The starting design was a 66-residue minibinder that laid its second helix across the loops of a Vibrio BspA family leucine-rich repeat surface protein.

Target sequence: MKKTIIALSLMAGIANAQQFVAVINAKYTTKEPQAPQPPVHQCVGDQLTRAELDVLIANGDDVTKACVGEIEDFSFLLTGYPQFNQDISNWDMSSAKNLSNFMTQPMAQDPDFDIDISNWDVSNVENFDMFLYVNLDYPHDLSSWDTSSATTWLDFYYKGFFQAPIEHIPPKFR

Starting binder: MKIEDVLEFDNLEESLSMLAAWAYYYFRNGQLTDEQKDELLKLVDEAKKDPKKKKKLIEKMKEILQ

The two are predicted to dock like this:
């Protein structure tokens, strides 16, 4: 069984057994045509309002799989939680319009947040004001962000003091 | 940093963002009602349009919090 899977994978140009099993399963499980499924973020539970998300964060609850796909306003979401560093990279941000001050802290305290959010769909975001302003060493490359809807990005990062490469900043905001 | 220290910031957007962050902080600590938080955030928006209102905003925040 294991030897047969490996041999067939090599003949078809497939590099590993897990990839081969996925190909075989897709081939034999498509008994009837199905409509193309839209891309979906896998999340757990009901779609949250902003107020409900605020409560979960305040309680220190696990929000890594929260259903945020209907939330438009993420402004000041992590304010007061400088230690927040849950992996929210898989959040559905497609409805987001406002990211202003997302991690801004009173007293300009440096937040711990270092999650790679470069894959967020920010194509509908209009307000990016102060998004990285307090996070001087945010380590991930955001240059691929679709910023075409942005109307304001005042102090997106702290010019002159930002410690990561400028190439990580979306070109429009440099 | 105390709320009144924000008066010394040269950058208006930084000043107003810090004041808004204080409003959210006190709301989340149970020291403001939702209505008080929304009133303060509205004043922040007014001060964005008219910077002379920054001092009024700071005075209102101190009144509500004390």
């Amino acid at each position: 069984m294991k030897k047969t899977i490996i041999a067939l994978s090599l003949m078809a140009g497939i590099a590993n057994a897990q990839q081969f099993v996925a190909v075989i399963n897709a081939k034999y499980t498509t008994k009837e045509p199905q409509a193309p499924q839209p891309p979906v973020h896998q999340c757990v539970g009901d779609q949250l309002t902003r107020a409900e998300l605020d409560v979960l964060i305040a309680n220190g609850d696990d929000v890594t799989k929260a259903c945020v796909g209907e939330i438009e306003d993420f402004s000041f979401l992590l304010t007061g939680y400088p230690q927040f560093n849950q992996d929210i990279s898989n959040w559905d941000m497609s409805s987001a319009k406002n990211l202003s001050n997302f991690m801004t802290q009173p007293m300009a305290q440096d937040p711990d947040f270092d999650i790679d959010i470069s894959n967020w769909d920010v194509s509908n975001v209009e307000n990016f004001d102060m998004f990285l302003y307090v996070n001087l060493d945010y380590p991930h490359d955001l240059s691929s962000w679709d910023t075409s809807s942005a109307t304001t990005w005042l102090d997106f990062y702290y010019k002159g003091f930002f410690q990561a490469p400028i190439e990580h900043i979306p070109p429009k905001f440099r | 940093m105390k709320i009144e220290d924000v008066l010394e910031f040269d950058n208006l957007e930084e000043s107003l963002s810090m004041l808004a962050a204080w409003a959210y902080y006190y709301f989340r600590n149970g020291q403001l009602t939702d209505e008080q938080k929304d009133e303060l955030l509205k004043l922040v928006d007014e001060a964005k349009k008219d910077p002379k209102k920054k001092k009024k905003l700071i005075e209102k925040m101190k009144e509500i919090l004390q």

All structures were computer models, and every effect on binding was predicted from them rather than measured.

The binder's Ala20, Ala21, Trp22, Tyr24 and Tyr25 covered a patch around the target's Phe76 and Pro106, flanked by Glu13 and Arg28 toward opposite ends of the helix. Mutations below always refer to the binder.

Design 1 carried R28M. Arg28 had formed a salt bridge with target Asp54 near Arg50, hydrogen-bonded to the backbone of Phe76, Leu77 and Thr79, and rested against Tyr81. Predicted affinity fell. No reliable pose emerged, probably because methionine has neither arginine's charge nor its hydrogen-bond donors.

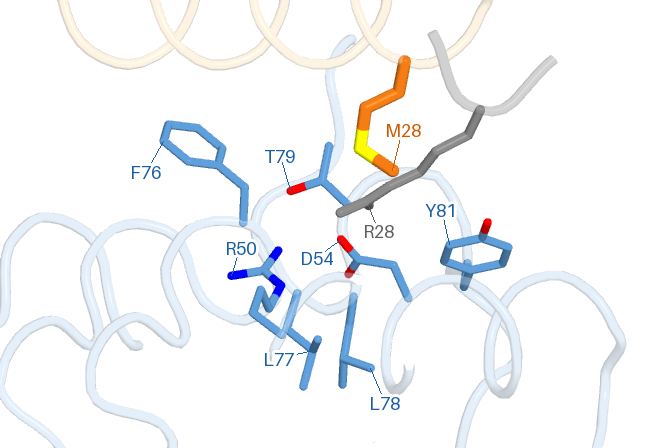
R28M near target Asp54 and Phe76, with the old side chain gray, the new one orange and target residues blue. Dashes in these pictures mark polar contacts in a single prediction; the text follows the consensus of the predictions, so the two can differ.

Design 2 combined E13R, A20L and R28M. Glu13 had touched target Leu154 near the like-charged Asp129, Ala20 had met Phe76, and Arg28 had paired with Asp54. The modelled interface deteriorated sharply, leaving the placement uncertain. The loss exceeded that from R28M alone, suggesting an added cost from one or both other mutations.

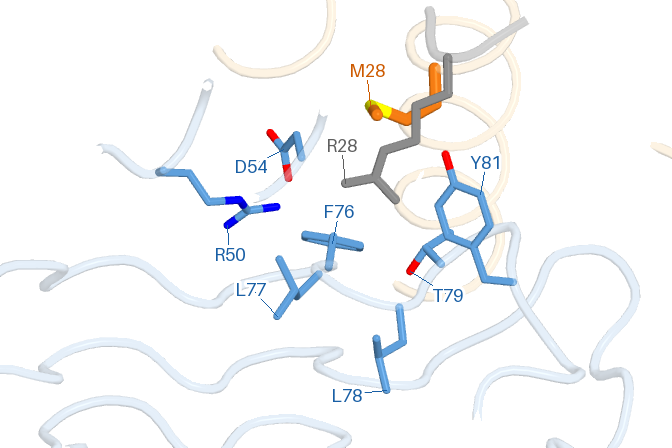
R28M beside target Arg50, Asp54 and Tyr81.

Design 3 introduced M1V, S17T and Y24V. Met1 had contacted target Met107, Ser17 had hydrogen-bonded to Asn101 and touched Met130, and Tyr24 had covered Phe76 and Thr79. It underperformed in silico and could not be placed confidently. Losing the aromatic ring may have mattered, though no mutation was isolated.

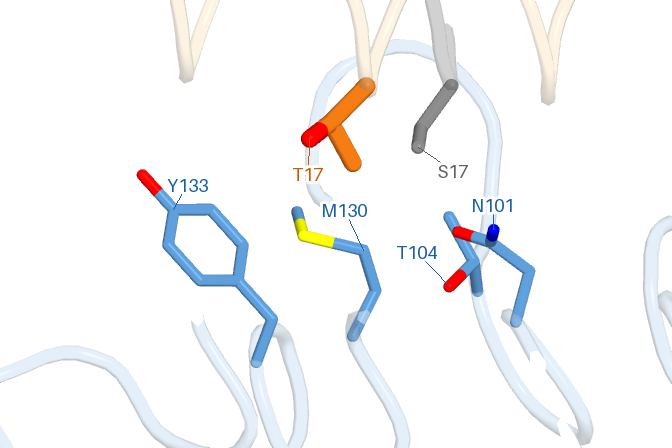
S17T with target Asn101 and Met130.

Design 4 brought together A21I, Y24D and R28A. Ala21 had nestled against target Phe76 and Pro106, Tyr24 against Phe76 and Thr79, and Arg28 had bridged to Asp54. Predicted affinity was far lower, with no dependable pose. Crowding at position 21 and the loss of two large contacting side chains were plausible causes.

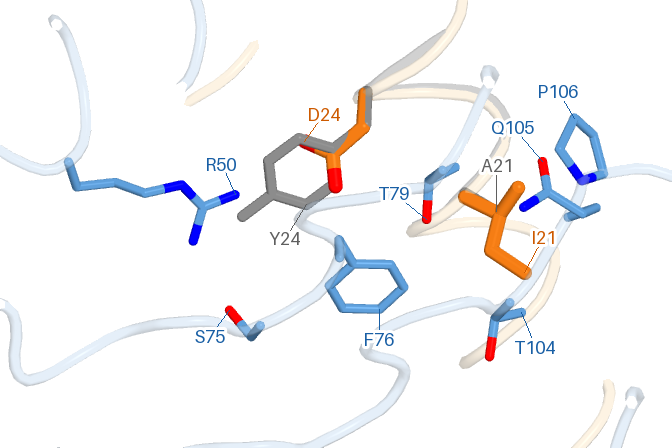
A21I and Y24D overlaid on the earlier pose, near target Phe76, Thr79 and Pro106.

Design 5 contained E14I, A20V and A21L. Glu14 had hydrogen-bonded to target Tyr133, while both alanines had lain against Phe76. The modelled interaction became much weaker. No clear arrangement emerged; perhaps branched side chains kept the helix from approaching closely.

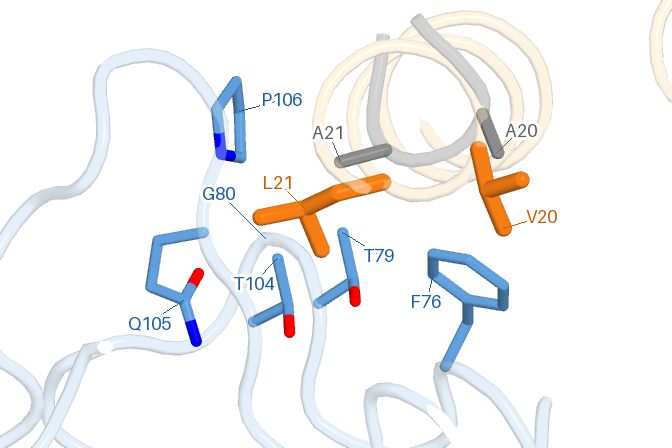
A21L and A20V overlaid on the earlier pose, by target Phe76 and Pro106.

Design 6 made the mutations E13R, E14D and A20L, at residues that had touched target Leu154, Tyr133 and Phe76, respectively. It underperformed heavily in silico, and its contacts were unresolved. It shared E13R and A20L with design 2, casting suspicion on that pair without separating them.

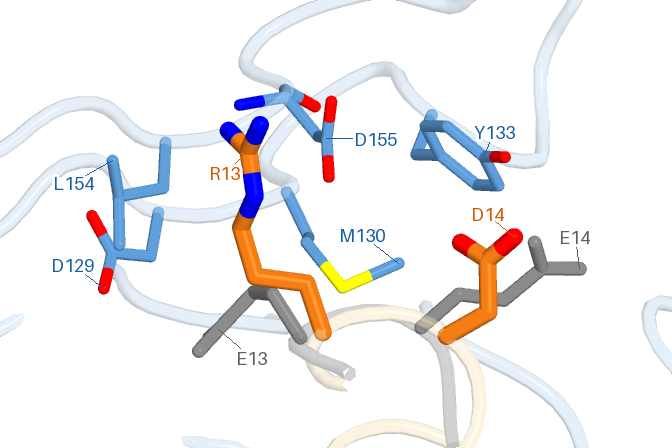
E14D and E13R overlaid on the earlier pose, near target Asp129, Tyr133 and Leu154.

Design 7 carried M18E, A20W and Y25T. Met18 had leaned on target Thr104 and Ala108, Ala20 on Phe76, and Tyr25 on Gly80 and Pro106. Predicted affinity fell steeply. Without a trustworthy pose, the possible costs of new charge, added bulk and lost aromatic packing could not be distinguished.

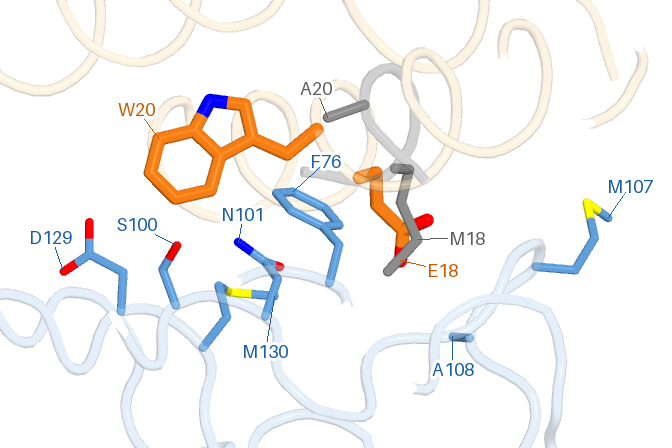
M18E and A20W among target Phe76, Ala108 and Met130.

Design 8 paired A20K with W22F. Ala20 had touched target Phe76, and Trp22 had sat against Pro106. Predicted affinity was far higher, and this replaced the starting design as the running best. Lys20 kept the Phe76 contact and Phe22 reached both Pro106 and Met107, although binder Ser17 lost its packing against Met130. The smaller ring may have fitted this nonpolar loop better, but the mutations arrived together.

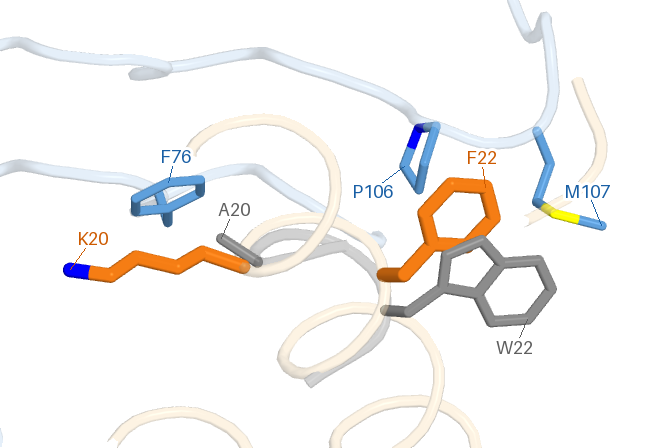
W22F and A20K with target Phe76, Pro106 and Met107.

Design 9 added M18V to the new running best, where Met18 lay against target Thr104 and Pro106. The modelled interface deteriorated greatly. Valine only grazed Pro106 and Met130, so it was probably too short to fill the space.

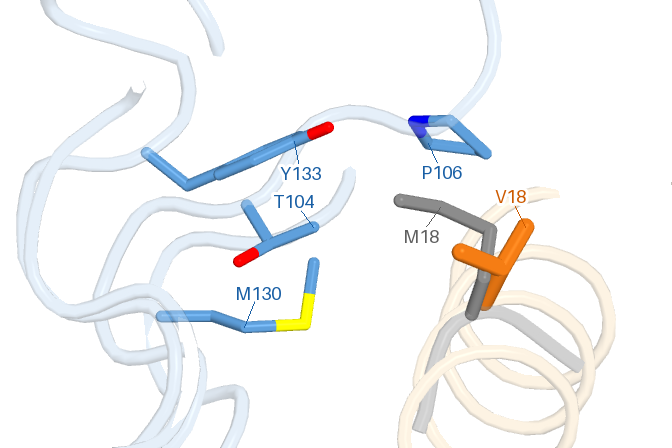
M18V near target Thr104, Pro106 and Met130.

Design 10 comprised I3V, Y26F and K54V. Tyr26 had brushed target Met107, while binder Ile3 and Lys54 had no persistent target contact. Predicted affinity was much lower. None of the replacements touched the target consistently, and the contacts did not explain so large a loss.

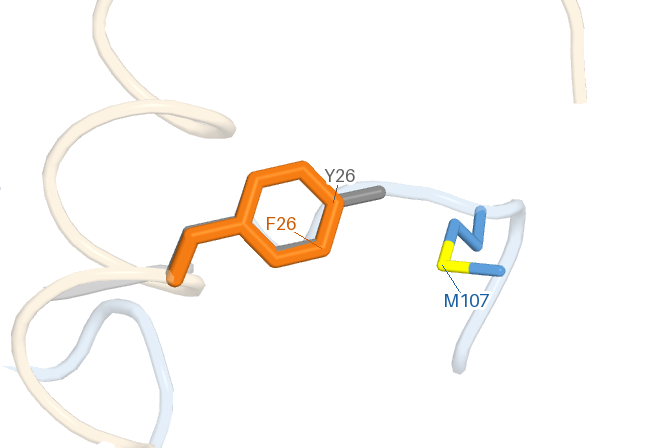
Y26F beside target Met107.

Design 11, Y24H, changed the ring lying against target Phe76 and Thr79. The modelled interaction got weaker. Histidine kept both partners, but its smaller, more polar ring likely covered them less effectively.

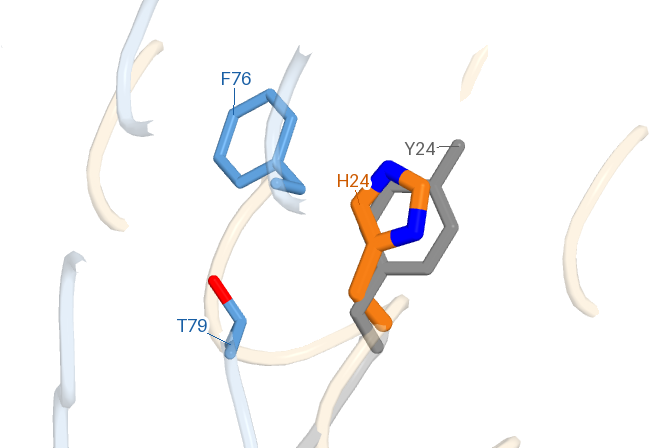
Y24H with target Phe76 and Thr79.

Design 12 combined E13K, S17L and L65T. In the running best, Glu13 had only skimmed target Leu154, Ser17 had lightly touched Phe76, Asn101 and Met130, and binder Leu65 had made no lasting contact. Predicted affinity rose, and all three mutations were carried forward. Lys13 formed a salt bridge with target Asp129, hydrogen-bonded to Thr152 and lay along Leu154, while Leu17 settled against Asp129 and Met130. Binder Met1 gained a backbone hydrogen bond to Pro106, and Glu14 traded its Tyr133 hydrogen bond for contact with Asp155. Complementary charge and fuller packing could each have helped.

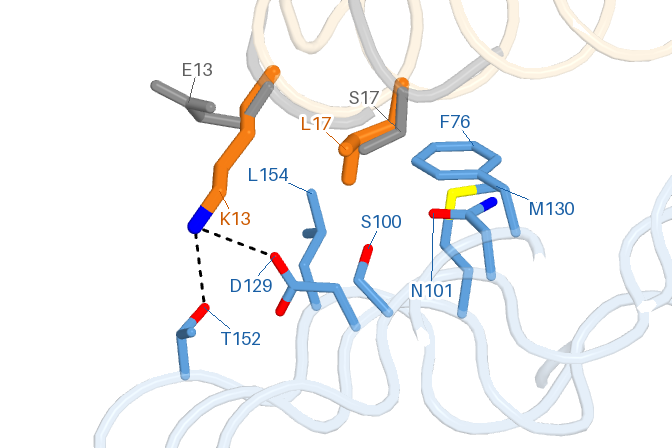
S17L and E13K near target Asp129, Met130, Thr152 and Leu154.

Design 13 introduced L17M and F22Y. Leu17 had contacted target Asp129 and Met130, and Phe22 had covered Pro106 and Met107. In silico, it underperformed the running best by a wide margin. Tyr22 kept both partners, whereas Met17 kept only Met130. Binder Met1 lost its backbone hydrogen bond, and Glu14 switched from Asp155 back to Tyr133. Looser packing at 17 or a poorly accommodated hydroxyl at 22 might have been responsible.

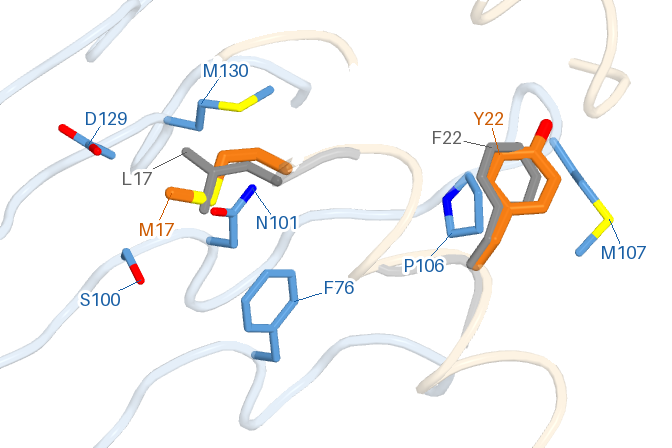
L17M and F22Y with target Pro106, Met107, Asp129 and Met130.

Design 14, F9V, altered a loop residue that had grazed target Tyr133. Predicted affinity was essentially unchanged, and the mutation was not kept. Valine made no regular contact and binder Glu14 lost its packing against Asp155, suggesting that both contacts were dispensable.

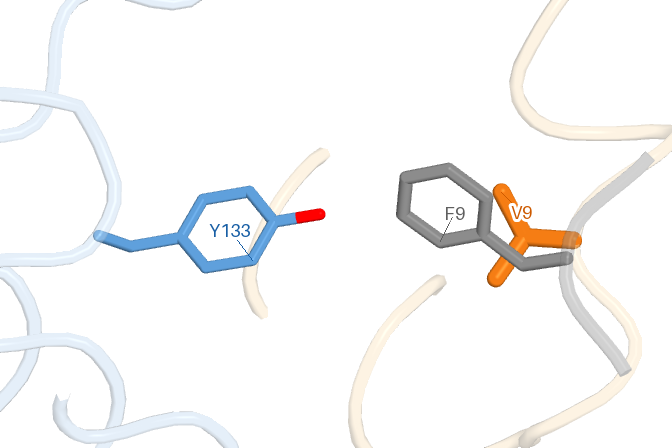
F9V beside target Tyr133.

Design 15 contained N11M, F22K and R28P. Asn11 had brushed target Leu154, Phe22 had rested on Pro106 and Met107, and Arg28 had held Asp54 and the loop backbone. The modelled interaction weakened drastically, with no credible pose. Proline cannot make arginine's bonds and tends to disrupt helices, while lysine probably suited the nonpolar patch poorly.

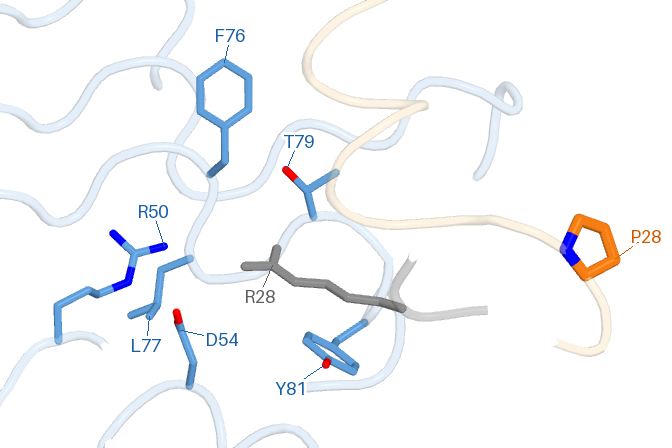
R28P overlaid on the earlier pose, near target Asp54, Phe76 and Thr79.

Design 16 placed I64Y in the binder's fourth helix, where Ile64 had no sustained target contact. The modelled interface improved, making this the running best. Tyr64 did not engage the target either, so the contacts left the gain unexplained.

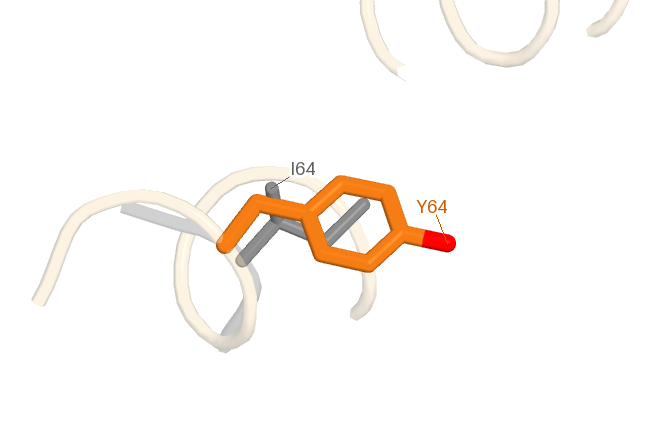
I64Y, with no target residue close enough to draw.

Design 17, K20A, restored alanine where Lys20 had touched target Phe76. Predicted affinity held about level, and Lys20 stayed. Alanine met the same ring, which suggested that W22F had supplied most of the gain in design 8. It also implied that size alone at position 20 did not explain the earlier losses.

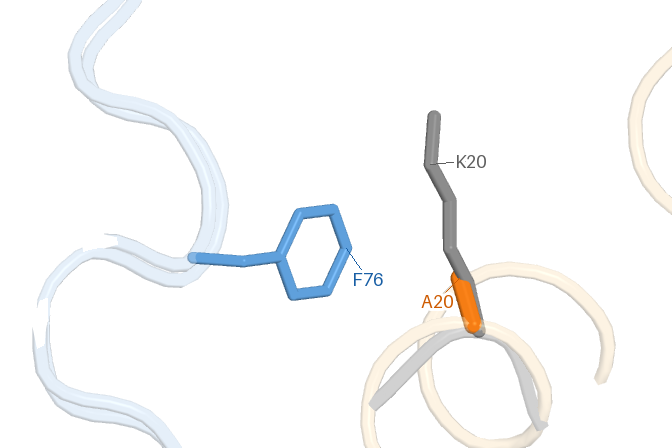
K20A next to target Phe76.

Design 18, R28D, reversed the charge of the residue bonded to target Asp54 and the backbone of Phe76 and Thr79. Predicted affinity fell sharply, and no reliable placement remained. Aspartate's side chain cannot donate those hydrogen bonds and would probably repel Asp54.

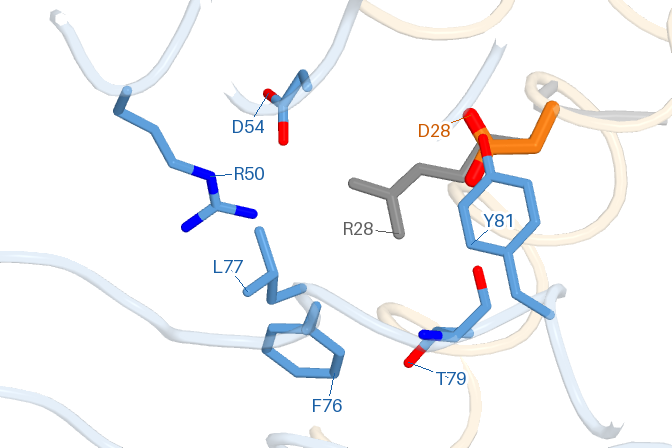
R28D overlaid on the earlier pose, among target Arg50, Asp54 and Tyr81.

The overall best was design 16, which carried E13K, S17L, A20K, W22F, I64Y and L65T. Its interface was confidently modelled, and its predicted affinity was far higher than the starting design's.

Final binder: MKIEDVLEFDNLKESLLMLKAFAYYYFRNGQLTDEQKDELLKLVDEAKKDPKKKKKLIEKMKEYTQ

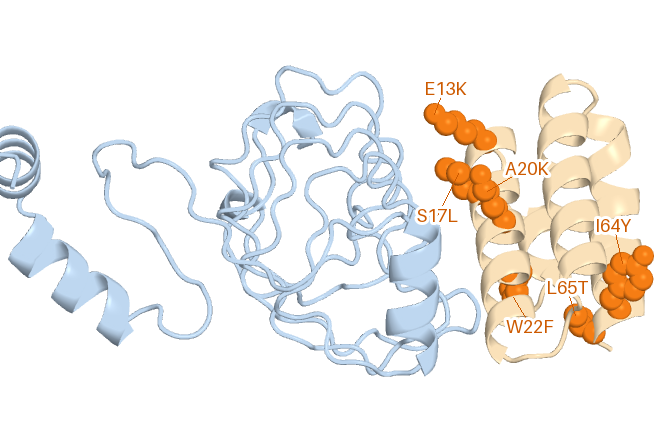
The final complex, with the target pale blue, the binder pale orange and side chains that differ from the start as orange spheres.

The predictions favored a helix with a largely nonpolar center and a positive residue toward each end. The binder's Arg28 engaged target Asp54 and nearby backbone, while Lys13, introduced alongside other mutations, paired with Asp129. Between them, the preferred binder offered leucine at 17 for Met130, a long methionine at 18 for Thr104 and Pro106, phenylalanine at 22 for Pro106 and Met107, and tyrosine at 24 for Phe76 and Thr79. Its Glu14, small Ala21 and aromatic Tyr25 seemed worth keeping, though they were changed only in combinations. Position 20 accepted alanine or lysine, and tyrosine at 64 was favored without direct contact. The predictions argued against replacing Arg28, shortening Met18 or shrinking Tyr24 and, less certainly, against larger hydrophobic residues at 20 and 21.